Scientist: The target is the response regulator of a C4-dicarboxylate transport system from Burkholderiaceae, and the binder is a 66-residue minibinder.
Target sequence: MPPLRERREDIVALFEHFMLVAAVRYQRPAPILSELQRQALMQRAWPGNVRELRNAADRLVLGVPEGGTRADALDDSTPLKERMEHYERAVIADTLARTGGAVSQAADLLQVGKATLYDKIKRYGL
Starting binder sequence: NRIIRRQLLYYARRFIRRLRRRPSRRLSPEIREALRYLYEMIRENGDGDTDPEARRILDELRDFLR

Co-folded model of the target and the binder:
């Protein structure tokens, strides 16, 4: 398949689709994109192609700042504990979505105690 | 989730609209996969018989998937 920069008509269509998939997975409403946001998506190079696009949609729905591996100012200024908590919340949310909300199954997949997982779910508002 | 179900139809309509505006009739594998996802999600989460909009969207998605 050609890179997204060579099929720009797919960019917004797939991004909105991936936002919907993320909204279902994480049980959060996806925001509605403005025209300015849609134009910005089409202007990006997307070197990671569809994988990068999917990750960006996930981050938007989860409310995580855009930043991947190059969110320099945010990552450098964000305390380690907060960065770890953001990652942990995302992993737990994804696992819960994959198990349909079955906490016992999610605890087994994550290899953590059920009580510990319940506490984290409550703490993170999942 | 009622909010998710409302967004499902909203995004399905937008997705279909974007595909209909294309000059090319060729669909990438990712677009085909998205069509299948929307079809299954609307079928599983909606009453197609009690919501004419959902029924119309399912028909349009099926046409693209043929």
């Amino acid at each position: 398949m050609p890179p997204l920069r060579e099929r720009r008509e797919d960019i917004v269509a797939l991004f909105e689709h991936f936002m919907l998939v993320a909204a279902v997975r994480y049980q959060r409403p996806a925001p509605i994109l403005s025209e300015l946001q849609r134009q910005a998506l089409m202007q990006r190079a997307w070197p990671g192609n569809v994988r990068e696009l999917r990750n960006a949609a996930d981050r938007l729905v989860l409310g995580v700042p855009e930043g991947g591996t190059r969110a320099d100012a945010l990552d450098d200024s964000t305390p380690l504990k907060e960065r770890m908590e953001h990652y942990e919340r995302a992993v737990i949310a994804d696992t819960l979505a994959r198990t349909g909300g079955a906490v016992s199954q999610a605890a087994d997949l994550l290899q953590v105690g059920k009580a510990t997982l319940y506490d984290k779910i409550k703490r993170y508002g999942l | 989730n009622r909010i998710i179900r409302r967004q499902l139809l909203y995004y399905a309509r937008r997705f279909i609209r974007r595909l209909r505006r294309r000059p090319s009739r060729r669909l990438s594998p990712e677009i085909r996969e998205a069509l299948r996802y929307l079809y299954e999600m609307i079928r599983e989460n909606g009453d197609g018989d009690t919501d004419p909009e959902a029924r119309r969207i399912l028909d349009e998605l099926r046409d693209f998937l043929r």

Colleague: Structures and effects alike are computed from modelled interfaces, not measured by experiment.

Scientist: The first candidate carries three swaps: L8->I in helix 1, and I31->L and L38->H in helix 2. How does it compare with the starting design?

Colleague: It is predicted to bind more tightly, so it becomes the template. The clearest change is at position 38, where leucine only brushes target H17 and L20, while histidine forms an H-bond to H17. A polar side chain probably suits that polar neighbour better. L31 keeps the contacts I31 had with target D10 and L14, and I8 touches L20 as lightly as L8 did. The three swaps come together, so the gain can't be assigned to one. Elsewhere, binder R22 loses its contacts with target E9, and S28 its H-bond to D10.

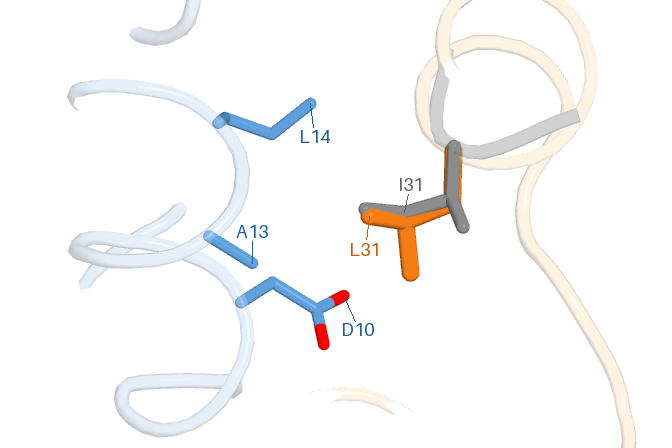
Close-up of I31->L with the old binder laid onto the new pose: old side chain gray, new one orange, and target D10, A13 and L14 blue. In every panel, a dashed line is a polar contact in that particular model; a bond that most other predictions lack is treated as absent in the text.

Scientist: Next, two swaps near the start of helix 1: I3->L and Q7->E. Does the template improve?

Colleague: No, this candidate is predicted to bind more weakly, and the template stays. Q7 lies against target P29, A30 and G100, and its side chain H-bonds to the backbone of A30. E7 loses all of that and rests on A97 and R98 instead. L3 trades P29 for V24. Binder Y11 also loses its contacts with target E16 and M19. The lost H-bond at position 7 is a likely contributor, but the swaps aren't separated.

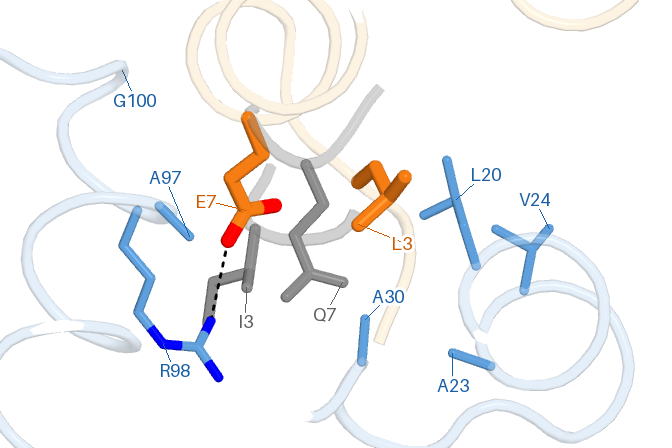
Close-up of Q7->E and I3->L, with target L20, A23, V24, A30, A97, R98 and G100.

Scientist: What about a large aromatic at position 7 and a charge further along helix 1, Q7->W with Y11->R?

Colleague: That is predicted to be strongly deleterious. The whole binder shifts on the target. W7 leaves P29, A30 and G100 for target V91 and L110, and the H-bond to A30 goes. In the template, Y11 covers target E16, M19, L20 and A30 and H-bonds to the backbone of P31. R11 still H-bonds there, and to the A30 backbone as well, but no longer covers E16 or M19. Tryptophan's bulk may be what displaces the helix, though either swap could be involved. The template is unchanged.

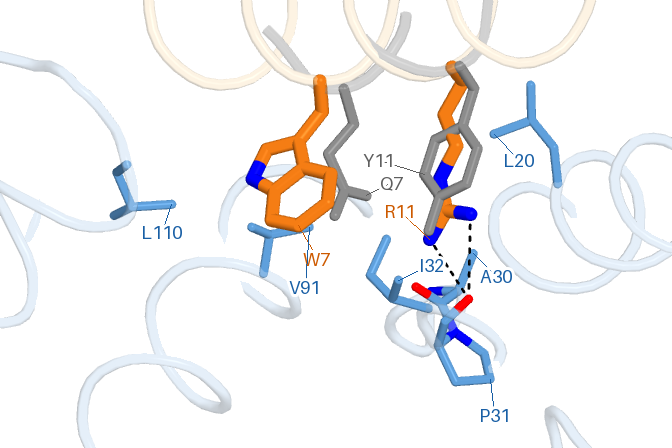
Close-up of Y11->R and Q7->W with the old binder laid onto the new pose, showing target L20, A30, P31, I32, V91 and L110.

Scientist: Two conservative swaps, then: L9->V in helix 1 and E30->D at the start of helix 2.

Colleague: The modelled interface improves, and this candidate becomes the template. D30 keeps the salt bridge with target R7 and the contact with L14, but exchanges V50 for M1. The shorter acid seems to fit there while still pairing with the arginine. Position 9 has no lasting contact with the target before or after, so the contacts don't show what V9 adds, if anything.

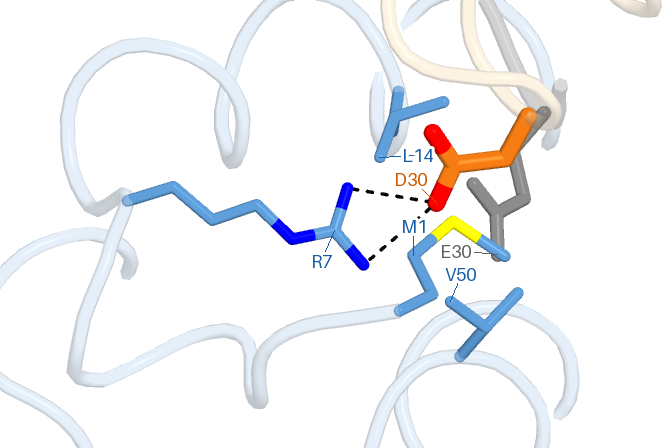
Close-up of E30->D, with target M1, R7, L14 and V50.

Scientist: Now Y10->W and Y11->W together, two neighbouring tyrosines in helix 1 turned into tryptophans. What is expected?

Colleague: They are expected to hurt, and badly. W10 still sits on target I32, as Y10 does. W11 keeps E16, M19, L20 and A30 and adds contact with P31, yet the H-bond to the P31 backbone is gone. Tryptophan has no hydroxyl, so lost polarity is a plausible reason. Binder I3 and I8 also come away from target P29 and V24. The template stands.

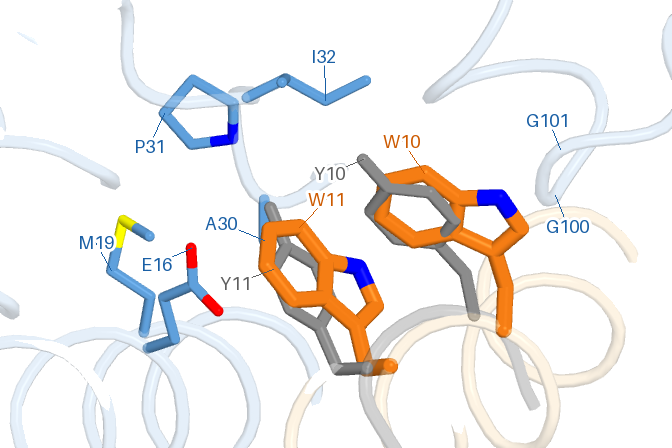
Close-up of Y11->W and Y10->W, with target E16, M19, A30, P31, I32, G100 and G101.

Scientist: Does extra positive charge in helix 2 pay off? The candidate has R14->K in helix 1 and L31->R in helix 2.

Colleague: It is predicted to bind more weakly than the template, which we keep. K14 retains the salt bridge with target E16, though it covers that residue less, and it remains near the like-charged R38. R31 gains a salt bridge with target D10 but gives up the greasy contact with L14. Losing that hydrophobic contact may cost more than the new charge pair returns.

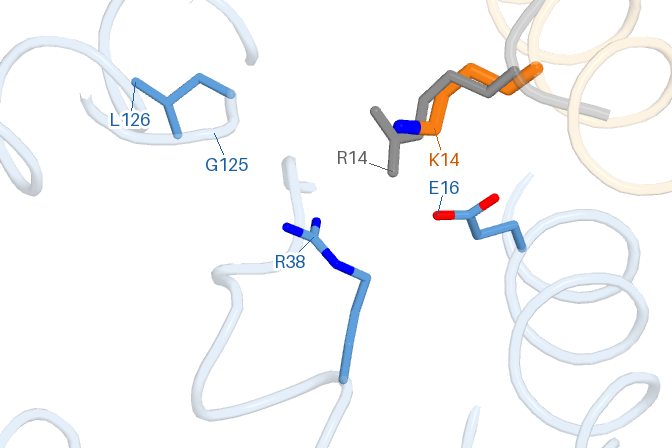
Close-up of R14->K, with target E16, R38, G125 and L126.

Scientist: And I3->F in helix 1 with L31->S in helix 2?

Colleague: The modelled interface deteriorates sharply. F3 stays on target P29 but loses R98. S31 merely grazes D10 and L14, where L31 makes firm contact; serine is probably too small and polar to fill in for leucine. Binder I4 also loses target A23 and V24, so the damage isn't confined to the swapped positions. No change to the template.

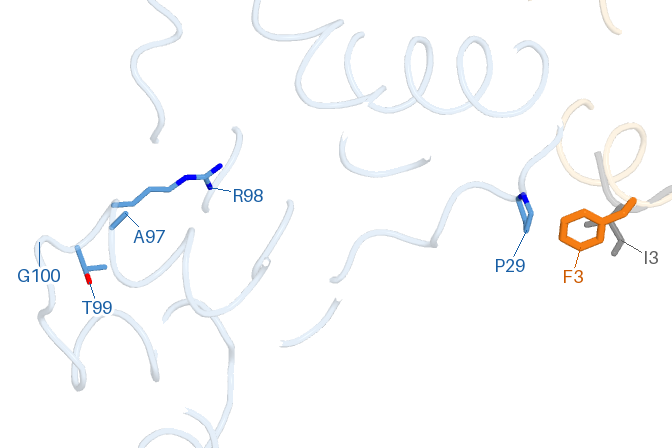
Close-up of I3->F, with target P29, A97, R98, T99 and G100.

Scientist: Then S28->F, in the loop between the helices, along with Y37->I in helix 2.

Colleague: Predicted to be neutral: about level with the template, so it isn't carried forward. F28 settles on target M1, P2 and R7, which S28 hardly meets. I37 keeps H17 but loses L20 and V21, which Y37 covers. The gain from a larger side chain at 28 may offset the loss from a smaller one at 37, but nothing here tests them apart.

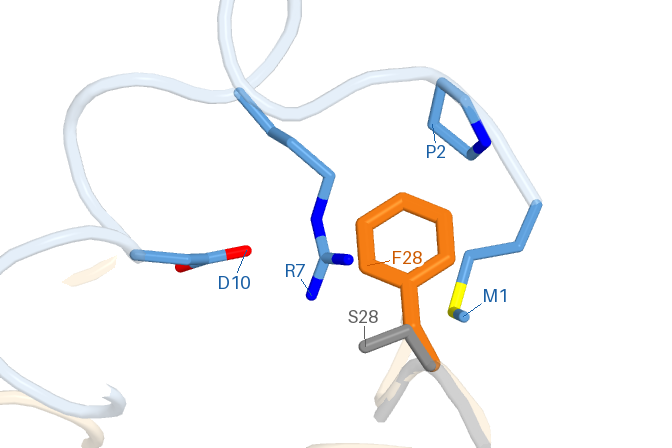
Close-up of S28->F, with target M1, P2, R7 and D10.

Scientist: Here is a triple swap within helix 1: I8->L, R14->E and F15->M.

Colleague: This one is predicted to be markedly deleterious. R14 forms a salt bridge with target E16; E14 sets an acid near that acid, and only a slight contact is left. Charge repulsion is a reasonable suspect. M15 also loses F15's firm hold on target A13, while L8 moves from V24 to L20. With three swaps at once, their shares can't be divided. The template remains.

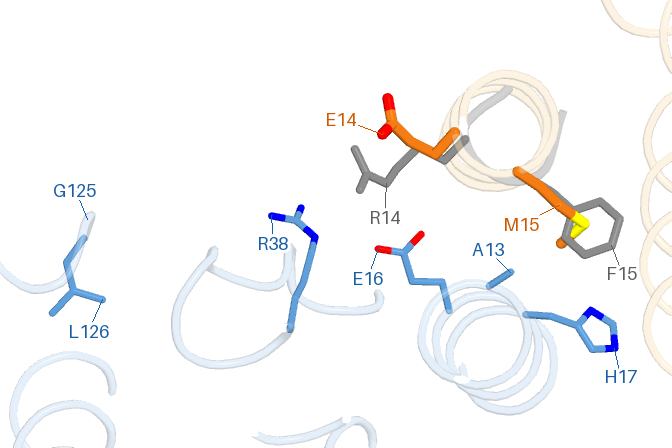
Close-up of R14->E and F15->M, with target A13, E16, H17, R38, G125 and L126.

Scientist: How does F15->I fare in helix 1, paired with P29->F at the start of helix 2?

Colleague: It is predicted to bind more weakly, so the template holds. I15 touches target A13 and H17 only lightly, whereas F15 sits firmly on A13; the smaller side chain may fill less of that space. F29 keeps the contact that binder P29 makes with target M1, so the contacts reveal no clear penalty there.

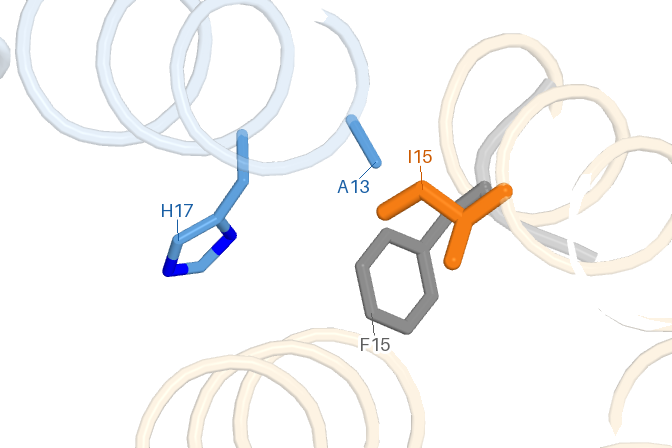
Close-up of F15->I, with target A13 and H17.

Scientist: Position 11 again: Y11->H, with M41->L in helix 2.

Colleague: It is expected to hurt a great deal. H11 keeps target L20 and A30 but loses E16, M19 and the H-bond to the P31 backbone. Histidine is smaller than tyrosine, which could explain the reduced coverage. L41 stays on target V24 and adds L20, so position 41 shows no obvious loss. The template is as before.

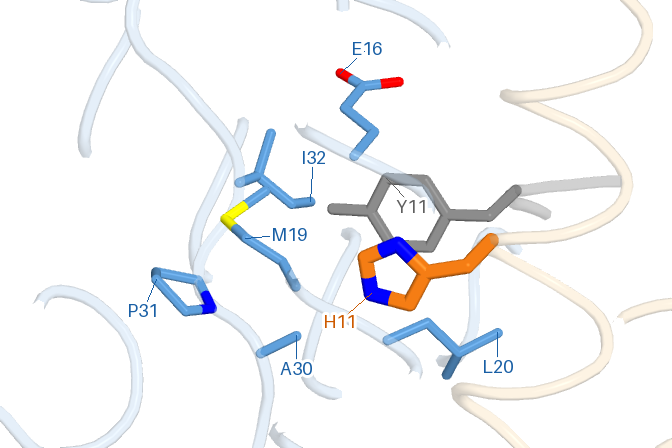
Close-up of Y11->H, with target E16, M19, L20, A30, P31 and I32.

Scientist: Another triple: Q7->E and F15->Y in helix 1, and D30->E in helix 2, which restores the starting residue there.

Colleague: It is predicted to bind far more weakly, and the template stays. In the template, Q7 H-bonds to the backbones of target A30 and A97; E7 loses both and keeps only P29. An acid seems a poor stand-in for the neutral amide. Y15 still rests on A13. E30 holds the salt bridge with R7 but swaps M1 for V50. Position 7 shows the largest loss, though the result belongs to all three swaps.

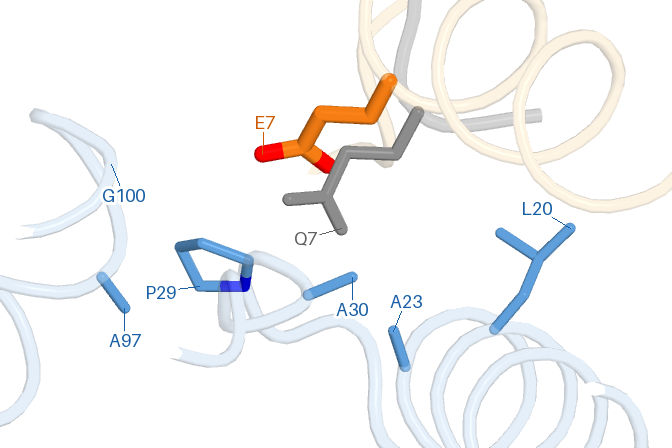
Close-up of Q7->E, with target L20, A23, P29, A30, A97 and G100.

Scientist: What if the changes are subtle, Y10->F and R14->K, both in helix 1?

Colleague: Predicted to be neutral, with no real gain or loss, so the template isn't replaced. F10 sits on target I32 just as Y10 does, which suggests that the ring matters more there than the hydroxyl. K14 stays against target E16 without the salt bridge, but binder R18 now forms one with E16, perhaps compensating.

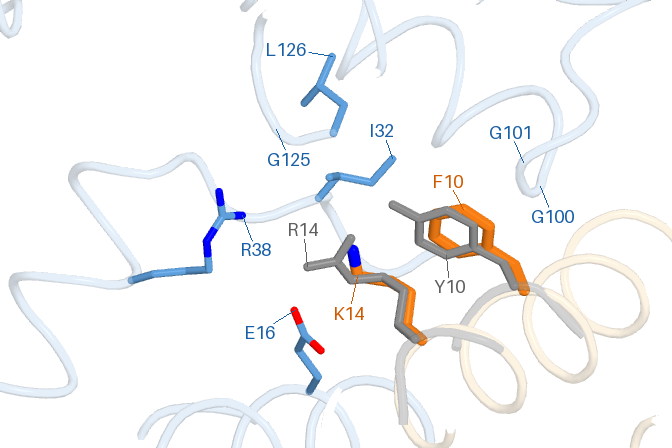
Close-up of R14->K and Y10->F, with target E16, I32, R38, G100, G101, G125 and L126.

Scientist: Consider three hydrophobic swaps: N1->I in the leading loop, with I4->F and Y11->V in helix 1.

Colleague: The modelled interface deteriorates badly. V11 keeps only target E16 and L20, losing M19, A30 and the H-bond to P31; valine is both small and nonpolar. F4 retains A23, Q27, R28 and P29 but loses V24. I1 gives up even the faint touch N1 has on Q27. The loss at 11 is the most visible, but it isn't isolated. We keep the template.

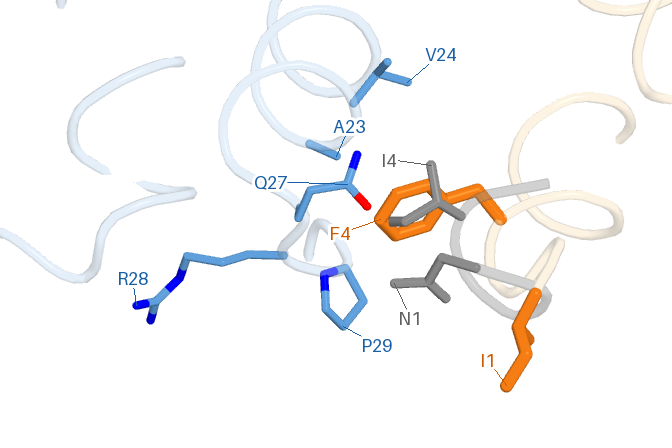
Close-up of I4->F and N1->I, with target A23, V24, Q27, R28 and P29.

Scientist: Would a larger aliphatic do at 11? This candidate has Y11->L with Q7->N.

Colleague: It is predicted to be strongly deleterious as well, leaving the template in place. L11 covers target M19, L20 and A30 but loses E16 and the H-bond to P31, which leucine's nonpolar side chain can't make. N7 keeps P29 and the H-bond to the A30 backbone, but not G100 or the H-bond to A97. Asparagine is shorter than glutamine, which may limit its reach.

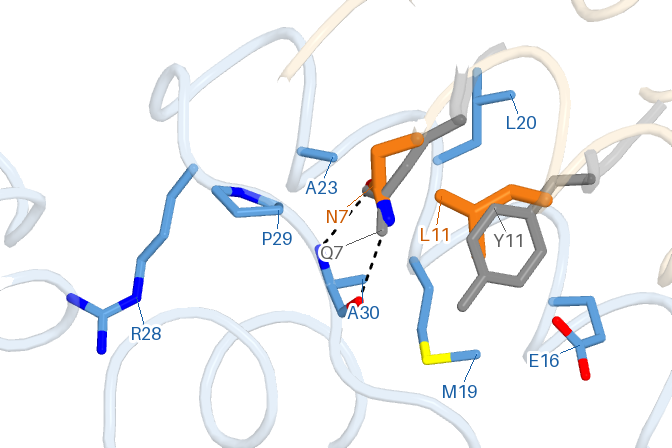
Close-up of Y11->L and Q7->N, with target E16, M19, L20, A23, R28, P29 and A30.

Scientist: Y11->W returns, this time with N1->T in the leading loop rather than a change at 10.

Colleague: It is again predicted to bind far more weakly. T1 touches target Q27 as faintly as N1 does, so suspicion falls mainly on W11. It covers everything Y11 covers, plus P31 and I32, but lacks the H-bond to the P31 backbone. More surface contact apparently doesn't make up for that lost polar link. The template is untouched.

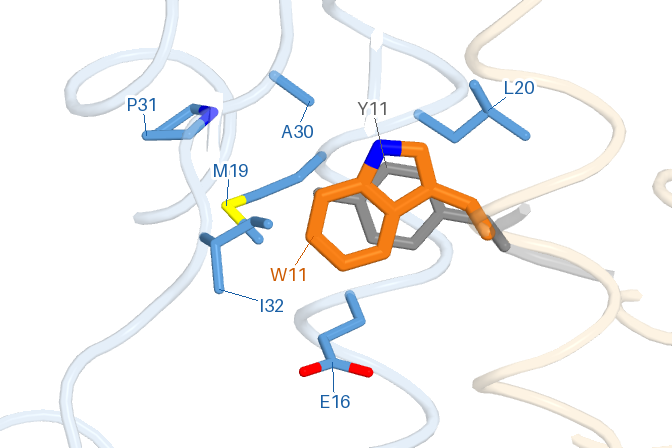
Close-up of Y11->W, with target E16, M19, L20, A30, P31 and I32.

Scientist: Next, two aromatics early in helix 1: I4->W and R6->Y.

Colleague: The pair is predicted to be deleterious, so the template stays. W4 keeps target A23, V24, Q27 and R28 but loses P29. R6 lies on G100 and A102 and H-bonds to Q105; Y6 loses all three and just grazes I32. Binder I3 also leaves P29 and R98. Tryptophan's bulk may disturb this packed stretch, but the swaps aren't separated.

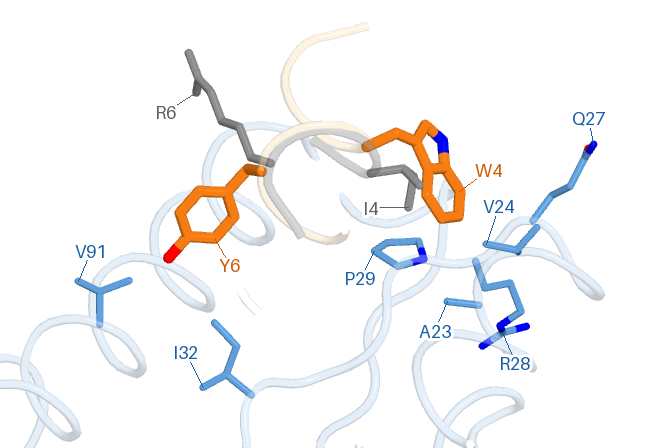
Close-up of I4->W and R6->Y with the old binder laid onto the new pose, showing target A23, V24, Q27, R28, P29, I32 and V91.

Scientist: And R22->D in the loop, with L31->Y and Y37->W in helix 2?

Colleague: It is predicted to bind much more weakly. R22 forms a salt bridge with target D10; D22 has no lasting contact, and an acid facing that acidic patch is a likely liability. Y31 keeps D10 and L14 and adds an H-bond to D10, while W37 keeps H17, L20 and V21 and adds V24. Those local gains don't rescue the candidate.

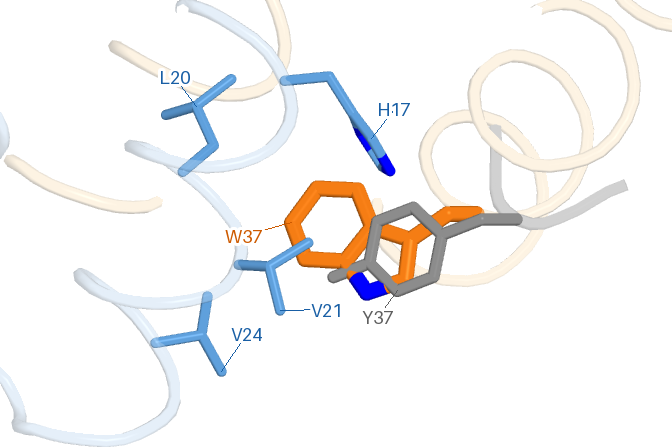
Close-up of Y37->W, with target H17, L20, V21 and V24.

Scientist: That was the last candidate. Which design is best overall?

Colleague: The template set by L9->V and E30->D, which also carries L8->I, I31->L and L38->H. It is predicted to bind more tightly than the starting design.
Final binder sequence: NRIIRRQIVYYARRFIRRLRRRPSRRLSPDLREALRYHYEMIRENGDGDTDPEARRILDELRDFLR

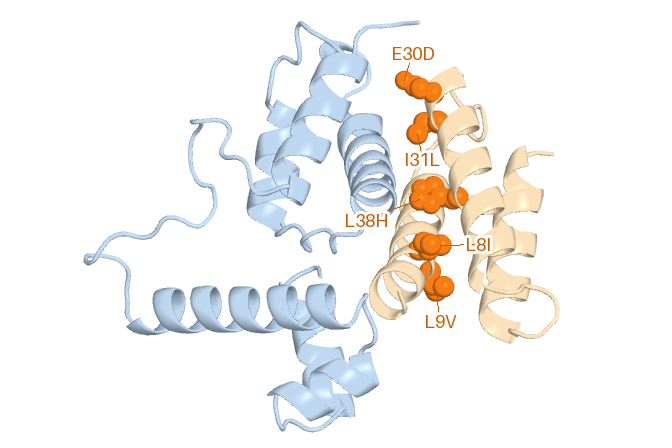
The whole final complex, target pale blue and binder pale orange, with the side chains that differ from the start as orange spheres.

Scientist: So what does this target want from a binder?

Colleague: Above all, the predictions favor tyrosine at 11. It combines broad contact across target E16, M19, L20 and A30 with an H-bond to the P31 backbone. Every candidate that changes it is predicted to be far worse: tryptophan keeps the coverage without the H-bond, and arginine the H-bond without full coverage. At 7, they favor a neutral glutamine that reaches the A30 and A97 backbones; glutamate, asparagine and tryptophan all appear in losing combinations.

Around these, keep isoleucine at 3 and 4 against the P29 region, and phenylalanine at 15 on A13, though their replacements were never tested alone. An aromatic at 10 suits I32, and phenylalanine seems tolerated. Charge should complement the target: a basic residue at 14 near E16, arginine at 22 for D10, and an acid at 30 for R7, with aspartate in the best design. Leucine at 31 suits L14, and histidine at 38 can H-bond to H17.

What to avoid is acid near E16 or D10, extra bulk at 4 or 7, and trading the H-bond at 11 for more surface. Positions 28 and 37 remain open, since their paired swap is predicted to be neutral.